The starting design is a 93-residue helical minibinder, and its target is a GAF domain-containing protein from Archaea.

Target sequence: MQNTDFNALFKEFEGELKSGKADVASLTVKFLNRRVKHYNWVGIYMVHGDNLELLTYSGPKETEHTKIKVGDGICGLAAKKELTVVVPDVSKDSRYIACFPETKSEIVAPIFRDGKVIGEVDIDSDFVDPFTNQDRHFLDKITNLIGRRL

Starting binder: NEEEENEEILRKMTVKAVRLWKDEGDQDEADELLYLAVQLAFEAGNTKIKNAIRKYMVDPNIDELEKLFAKYPDDPDFDLTDEDYEKAVKVVQ

A model of the two together, with the target as the first chain:
């Protein structure tokens, strides 16, 4: 049984965030990348006009996709639809724009402030179909919490 | 008309998700249906239902979601058909 205790992790994240010692975006990507085994690359993109621009990331490599048009790829789709999008297997999803050859799945969760999408958390996984509804709820809690601070 | 039909499908989807969750204990299937429903709510411009489902996604509380559809939860004729589901999928693509 793969038992990531997302409720406990969220409480730990809240505590670190409230300490106020680190930049919110940097804290978020580092926490997620380091604490969840299947979150192999984590980035935060911010909305600037019709584009999503990479603010920061945590993972082994820089992405070439530092500026993405809203509506393009999974990141652009999540912003346009204003909801979390899960790609269980990128090899089976024509909407996916490849960033890294090792990536097998992706989840993108929009960040909201005052009911509007201001950015998103983008997560690449090296595993096929690793994301559950618990992941979705966890990330929606994360993005809801950080949206007030970004 | 199509707007009224999409609204009814959206309500049927949400009611079925509540039934799956509460009556059958099938929370994962309820969540999958709600992810489709929130997309339909977005496309249909139904901000009230869209926001209720998004609130559930942040903090799953099926009882709060159920309150929006209190009139319908026990109506056996208010049921999501395969045709309704296929139409919803087509709208959100």
């Amino acid at each position: 049984m793969q038992n990531t205790d997302f409720n406990a992790l969220f409480k730990e994240f809240e505590g670190e965030l409230k300490s106020g010692k680190a930049d919110v975006a940097s804290l978020t990507v580092k926490f997620l990348n380091r604490r969840v085994k299947h979150y192999n690359w984590v980035g935060i993109y911010m909305v600037h006009g019709d584009n999503l621009e990479l603010l920061t990331y945590s993972g082994p490599k820089e992405t070439e996709h530092t500026k993405i048009k809203v509506g393009d790829g999974i990141c652009g789709l999540a912003a346009k639809k204003e909801l979390t999008v899960v790609v269980p297997d990128v090899s089976k999803d024509s909407r996916y724009i490849a960033c890294f050859p090792e990536t097998k799945s992706e989840i993108v969760a929009p960040i909201f402030r005052d009911g509007k999408v201001i950015g998103e958390v983008d997560i690449d996984s090296d595993f096929v179909d690793p994301f559950t509804n618990q992941d979705r709820h966890f990330l929606d809690k994360i993005t809801n919490l950080i949206g007030r601070r970004l | 008309n199509e707007e009224e039909e999409n609204e009814e499908i959206l309500r049927k989807m949400t009611v079925k998700a509540v039934r799956l969750w509460k009556d059958e204990g099938d929370q994962d299937e309820a969540d999958e249906l709600l992810y489709l429903a929130v997309q339909l709510a977005f496309e249909a411009g139904n901000t009230k239902i869209k926001n209720a489902i998004r609130k559930y996604m942040v903090d799953p509380n099926i009882d709060e979601l159920e309150k929006l559809f209190a009139k319908y939860p026990d109506d056996p004729d208010f049921d999501l058909t395969d045709e309704d589901y296929e139409k919803a999928v087509k709208v959100v693509q």

Every structure described here is a computed model, and every verdict on whether binding improves or suffers is a calculation, not a measurement.

The binder presents mainly its second and third helices to the target. At one end of the site, target N133, R136, H137, D140, K141 and N144 lie along a helix. Binder D28 hydrogen-bonds to target N133, and binder D31 to target H137. Binder E32 forms a salt bridge with target R136, against which binder Y35 also packs. Binder Y56, M57 and P60 gather around target H137, while binder V58 rests on target D140, K141 and N144.

At the other end are target K81 and the loop that follows it. Binder V38 and Q39 lie against target L83, and binder F42 covers target K81 and E82. Salt bridges join binder E43 to target K81 and binder K50 to target E82, and the backbone of binder V92 also bonds to that lysine. Binder R54 leans on target F112, in a strand.

Each step mutates the current lead, the best design so far, and is compared with it.

## Step 1: V58D/P60S

Following V58D/P60S, the binder is predicted to hold the target far less tightly. Binder V58 packs against target D140, K141 and N144, and binder P60, in a loop, against target H137. The variant has no reliable bound model, so its contacts are unknown. An aspartate beside target D140 could be repelled, but the serine's share of the loss cannot be separated out.

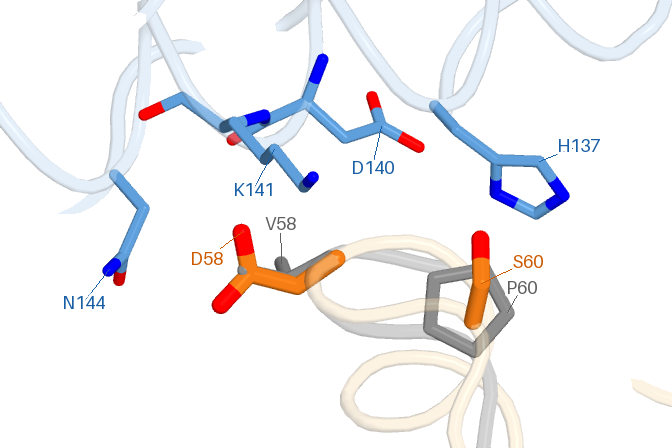
V58D/P60S laid onto the earlier pose, with old side chains in gray, new ones in orange, and target H137, D140, K141 and N144 in blue. Only one of the repeated predictions is pictured each time, with dashes for its possible hydrogen bonds; the text goes by what most predictions agree on, which may be fewer bonds.

## Step 2: Y35A/K50R

Judged against the current lead, Y35A/K50R confers greatly diminished predicted binding. Alanine removes the ring that lies on target R136. Arginine keeps the charge that binder K50 offers to target E82, though with a different reach and shape. No convincing complex emerges, and the lost ring is a plausible but unproven cause.

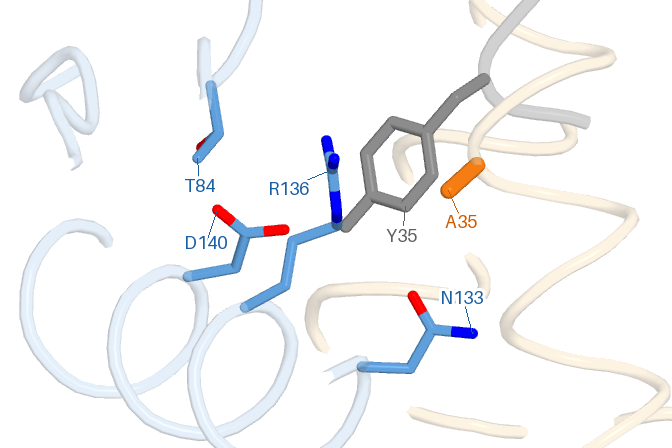
The Y35A site with target T84, N133, R136 and D140.

## Step 3: E32T/P60G

For the E32T/P60G variant, predicted affinity rises. Binder position 32, on the second helix, trades a salt bridge with target R136 for a hydrogen bond to target N133. Glycine at 60 gives up the proline's contact with target H137, but binder D31 and M57 gain packing on that histidine, and binder F42 picks up target L83.

A short polar side chain may suit the asparagine, and a more flexible loop may let the neighbors settle closer, though neither mutation is tested alone. Both are carried forward in the new lead.

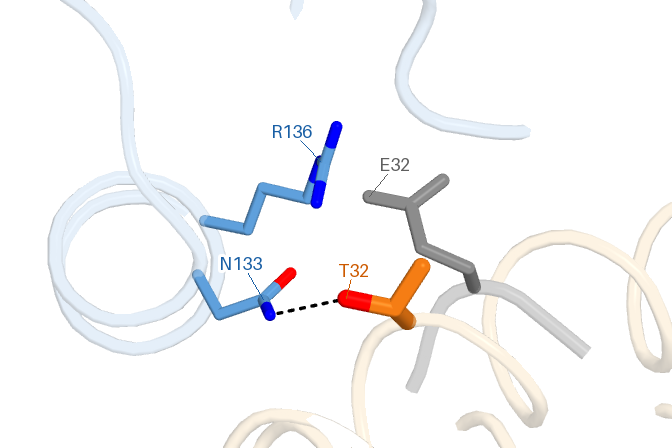
The E32T site with target N133 and R136.

## Step 4: Y35A/V92I

The thing to know about Y35A/V92I is that it weakens the modelled interaction. In the current lead, binder Y35 packs on target R136 and hydrogen-bonds to the backbone of target T84 and V86. Alanine loses those bonds and only grazes the arginine, while binder R54 loses its packing on target L83. Position 92, on the fifth helix, just brushes target K81 as either valine or isoleucine, so the missing tyrosine is the likelier cause.

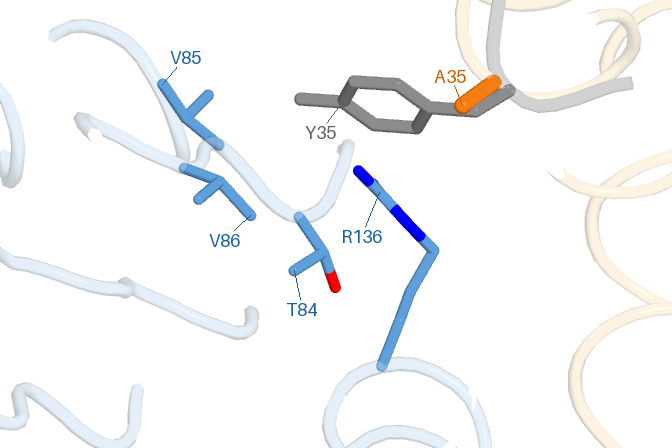
The Y35A site with target T84, V85, V86 and R136.

## Step 5: F42L/V58L

In terms of predicted binding, F42L/V58L makes the binder far inferior to the current lead. Binder F42 spans target K81 and L83, whereas leucine reaches only the lysine. Binder L58 keeps the valine's partners, target D140 and N144. Elsewhere, the salt bridge from binder K50 to target E82 disappears, as does the packing of binder Y56 on target H137. Both mutations preserve hydrophobic character, which suggests that shape matters at one or both positions.

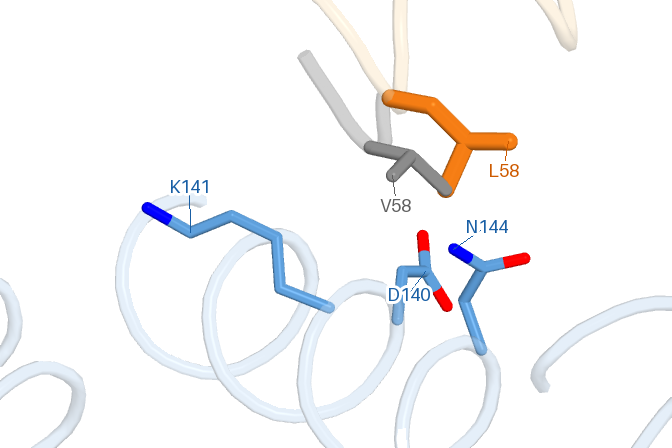
The V58L site with target D140, K141 and N144.

## Step 6: D28Y/F42Q

The expectation is that D28Y/F42Q weakens binding severely. Binder D28 hydrogen-bonds to target N133 through both side chain and backbone, an arrangement that a bulky tyrosine could disturb. Glutamine at 42 replaces a flat ring with a flexible polar group beside target K81 and L83. With no trustworthy pose for the variant, either could be responsible.

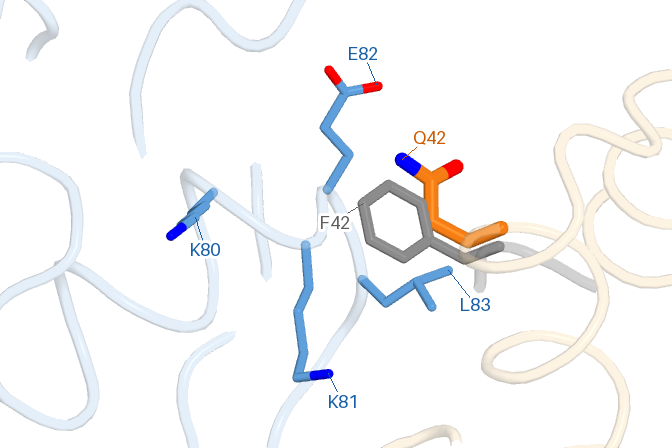
The F42Q site with target K80, K81, E82 and L83.

## Step 7: R54Q/V58A

With R54Q/V58A, the binder is expected to grip the target less tightly. Binder R54 packs on target L83 and F112. Glutamine keeps the leucine and adds a hydrogen bond to the backbone of target E82, but no longer touches the phenylalanine. Alanine at 58 retains target D140 and loses target N144. Both side chains on the third helix get shorter, and the new bond apparently does not repay the lost packing.

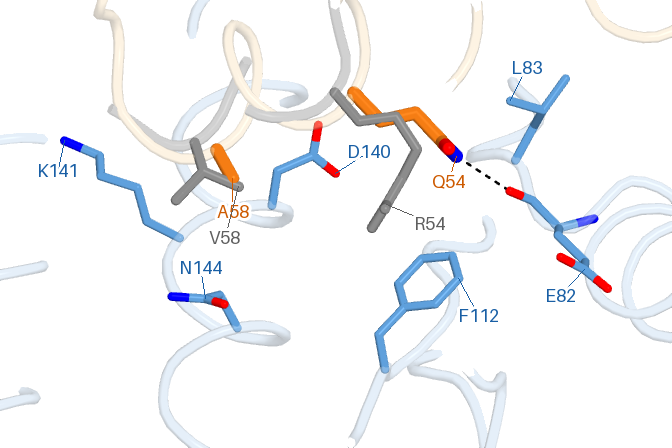
The R54Q/V58A sites with target E82, L83, F112, D140, K141 and N144.

## Step 8: R54M/V92P

Set against the current lead, R54M/V92P shows much poorer computed binding. Methionine is long, but lacks the charged, flat tip with which arginine can engage an aromatic ring such as target F112. Binder V92 makes little contact with target K81, so any harm from proline might come through the binder's own last helix. The complex is too uncertain to distinguish these explanations.

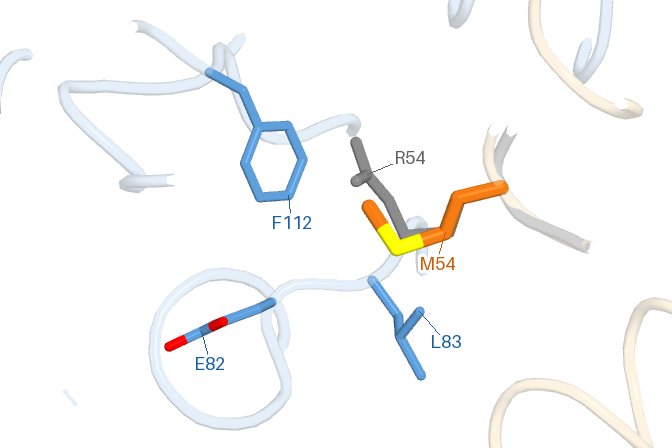
R54M laid onto the earlier pose, with target E82, L83 and F112.

## Step 9: F42H/Y56F

For F42H/Y56F, predicted affinity falls. Histidine at 42 still lies on target K81 and adds a hydrogen bond to its backbone, but lets go of target L83. Without the tyrosine hydroxyl, binder F56 only skims target H137. Binder D31 gains a salt bridge with target R136, while binder R54 comes off target L83 and binder V58 off target D140. As in step 7, new polar contacts seem not to offset lost packing.

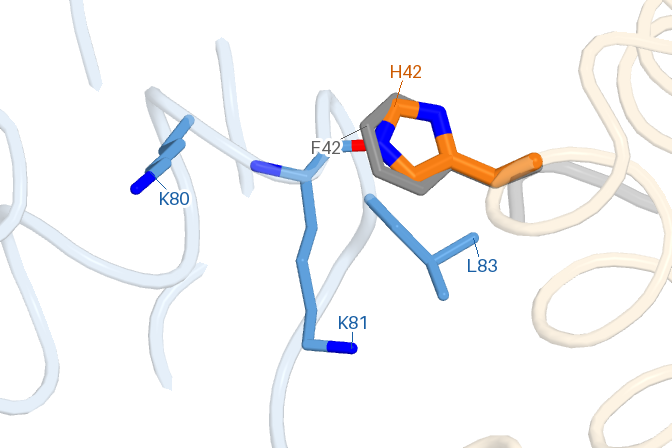
The F42H site with target K80, K81 and L83.

## Step 10: D28N/R54D

The main point about D28N/R54D is that it greatly weakens the predicted interaction, leaving no dependable pose. Asparagine resembles the aspartate that bonds to target N133, but has no charge. R54D is more drastic, putting a short acid where a long base packs on target L83 and F112, near the acidic target E82. That looks the more disruptive mutation, although the two are not separated.

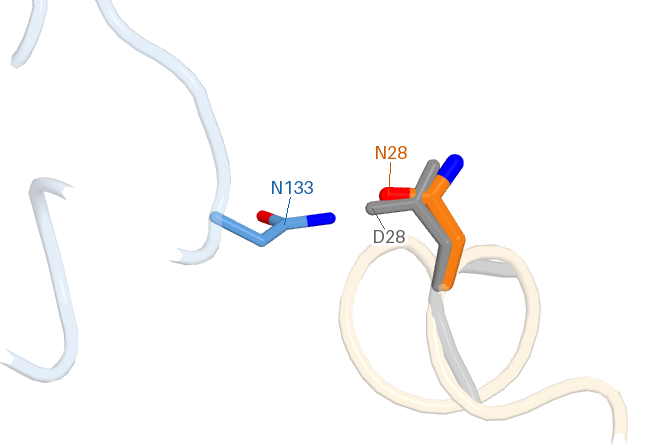
D28N laid onto the earlier pose, with target N133.

## Step 11: D28L/Y35D

As a binder, the D28L/Y35D variant is predicted to be far inferior to the current lead. Leucine has no side-chain hydrogen bond to offer target N133. Aspartate at 35 might seem a match for target R136, but it lacks the tyrosine's broad face and probably its reach to the backbone of target T84 and V86. No well-defined bound arrangement is available to check this.

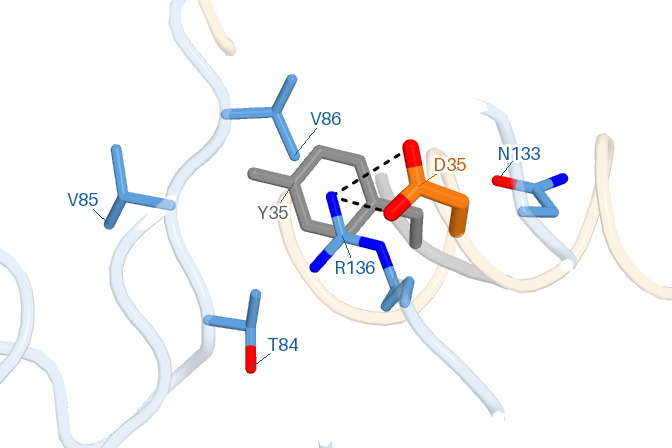
The Y35D site with target T84, V85, V86, N133 and R136.

## Step 12: D28L/D31S

D28L/D31S is expected to weaken binding, and the pose shifts. Binder L28 packs on target N133, Q134 and H137 in place of the aspartate's hydrogen bonds. Binder S31 keeps bonding to and packing on target H137, leaves target N133, and adds hydrogen bonds to target R136.

In the new pose, binder Y35 gains target L83 and binder R54 gains target E82. However, binder T32 now merely packs on target N133, binder F42 loses target L83, and binder E43 loses its salt bridge with target K81. The loss of hydrogen bonds around the asparagine may be what lets the binder slide.

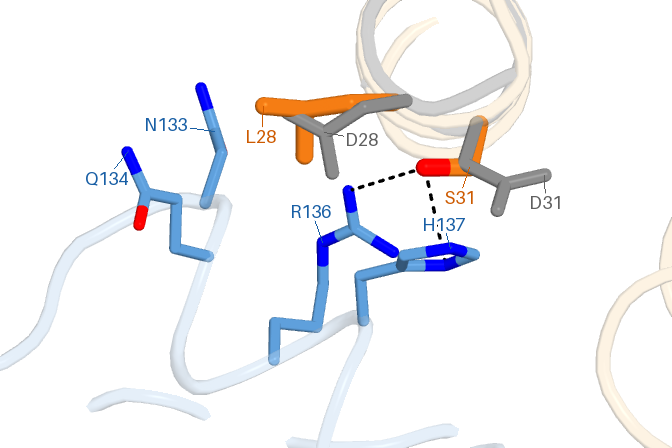
D28L/D31S with the old binder laid onto the new pose, beside target N133, Q134, R136 and H137.

## Step 13: D31E/M57V

After D31E/M57V, the binder is predicted to bind much more weakly. Binder D31 fits against target N133 and H137, and glutamate would push the same charge farther out. Binder M57 packs on target H137 and D140 and bonds to the histidine through its backbone. Valine is shorter and less favorable in a helix. Either could upset the fit around the histidine, but the variant cannot be placed with confidence.

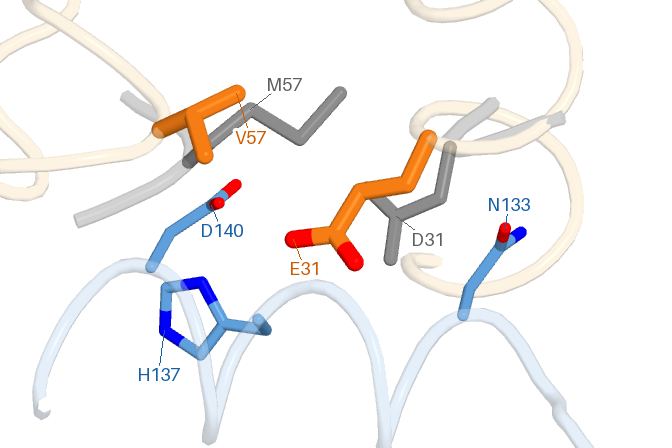
The D31E/M57V sites with target N133, H137 and D140.

## Step 14: D28L/T32S

Compared with the current lead, D28L/T32S confers sharply reduced predicted binding. Binder D28 and T32 both hydrogen-bond to target N133, whereas leucine and serine hardly reach it. Serine still has a hydroxyl, so having the right group is evidently not enough in this pairing. Together with step 12, this points to the asparagine as an anchor.

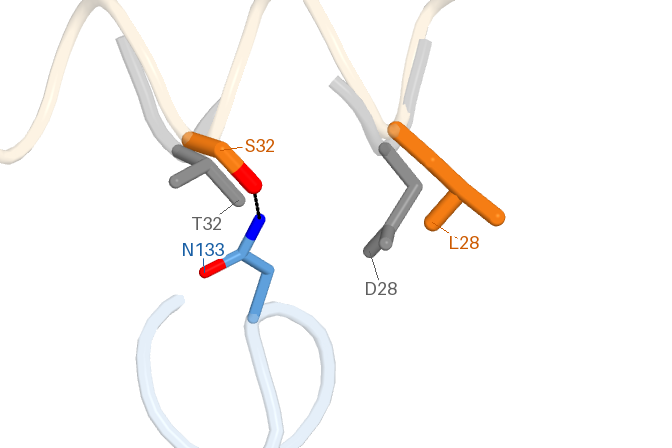
The D28L/T32S sites with target N133.

## Step 15: T32L/Y35W

For T32L/Y35W, computed affinity drops steeply, and no credible pose remains. Leucine removes the hydroxyl that bonds to target N133. Tryptophan keeps an aromatic face for target R136, but is wider than tyrosine and lacks its hydroxyl for bonding to the backbone of target T84 and V86. Lost hydrogen bonds, crowding or both may be at work.

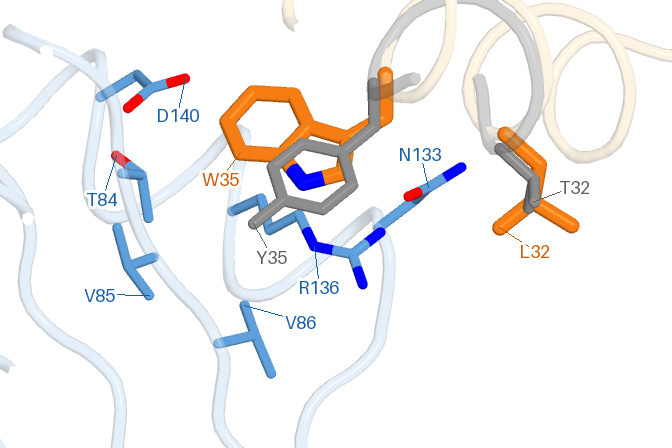
The T32L/Y35W sites with target T84, V85, V86, N133, R136 and D140.

## Step 16: V38G/M57F

What matters about V38G/M57F is that it greatly strengthens the predicted interaction. Binder F57 keeps the methionine's packing on target H137 and D140 and its backbone bond to the histidine, and extends onto target R136. Glycine at 38 nearly abandons target L83. Binder Y35 gains packing on target V86, binder Q39 hydrogen-bonds to target K81, and binder F42 moves from target L83 toward target K80. The salt bridge from binder E43 to target K81 is lost.

The ring plausibly covers the target helix better, while removing the valine may let the binder's second helix settle. Neither mutation can claim the gain alone, and both are kept.

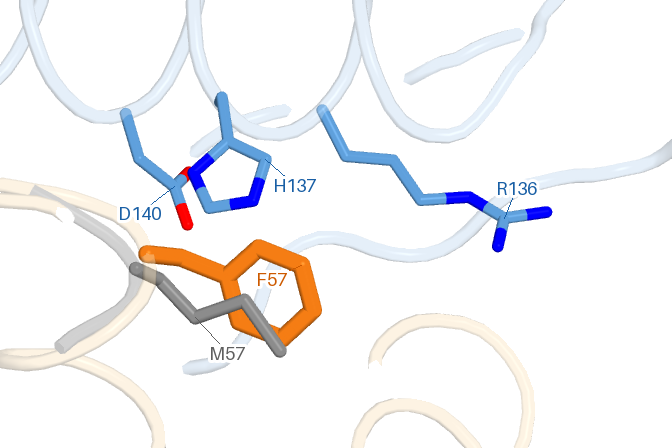
The M57F site with target R136, H137 and D140.

## The resulting design

The best design overall carries E32T/V38G/M57F/P60G. Its modelled interface is confident, and its predicted binding is far better than that of the start.

Final binder: NEEEENEEILRKMTVKAVRLWKDEGDQDEADTLLYLAGQLAFEAGNTKIKNAIRKYFVDGNIDELEKLFAKYPDDPDFDLTDEDYEKAVKVVQ

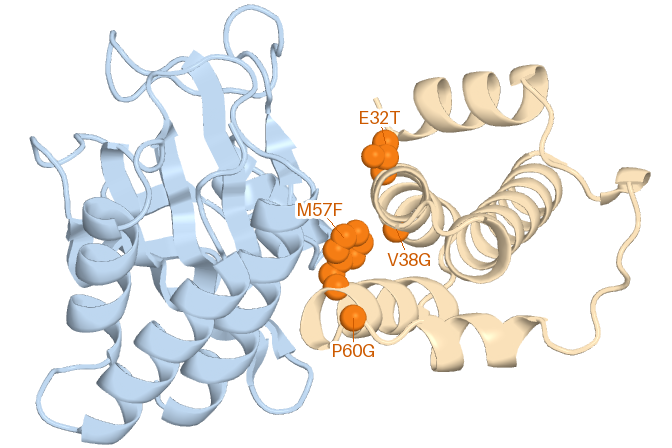
The final complex, with the target in pale blue, the binder in pale orange, and side chains that differ from the start as orange spheres.

The predictions favor short polar side chains around target N133 and H137, supplied by binder D28, D31 and T32. They favor aromatic rings beside them: binder F57 across target R136, H137 and D140, binder Y56 on target H137, and binder Y35 on target R136 with a bond to the backbone of target V86. A compact binder V58 fits against target D140 and N144.

Across the rest of the site, the models favor binder F42 on target K80 and K81, binder Q39 bonding to target K81, and binder K50 pairing with target E82. The long binder R54 reaches target F112 and bonds to target T143. Glycine is accommodated at binder positions 38 and 60, and the original salt bridges from binder E32 and E43 appear dispensable.

Since the mutations come in pairs, the warnings about individual positions are inferences. The predictions argue against stripping hydrogen-bonding groups from around target N133, shortening binder R54, or replacing binder Y35, F42 or V58, even with similar residues.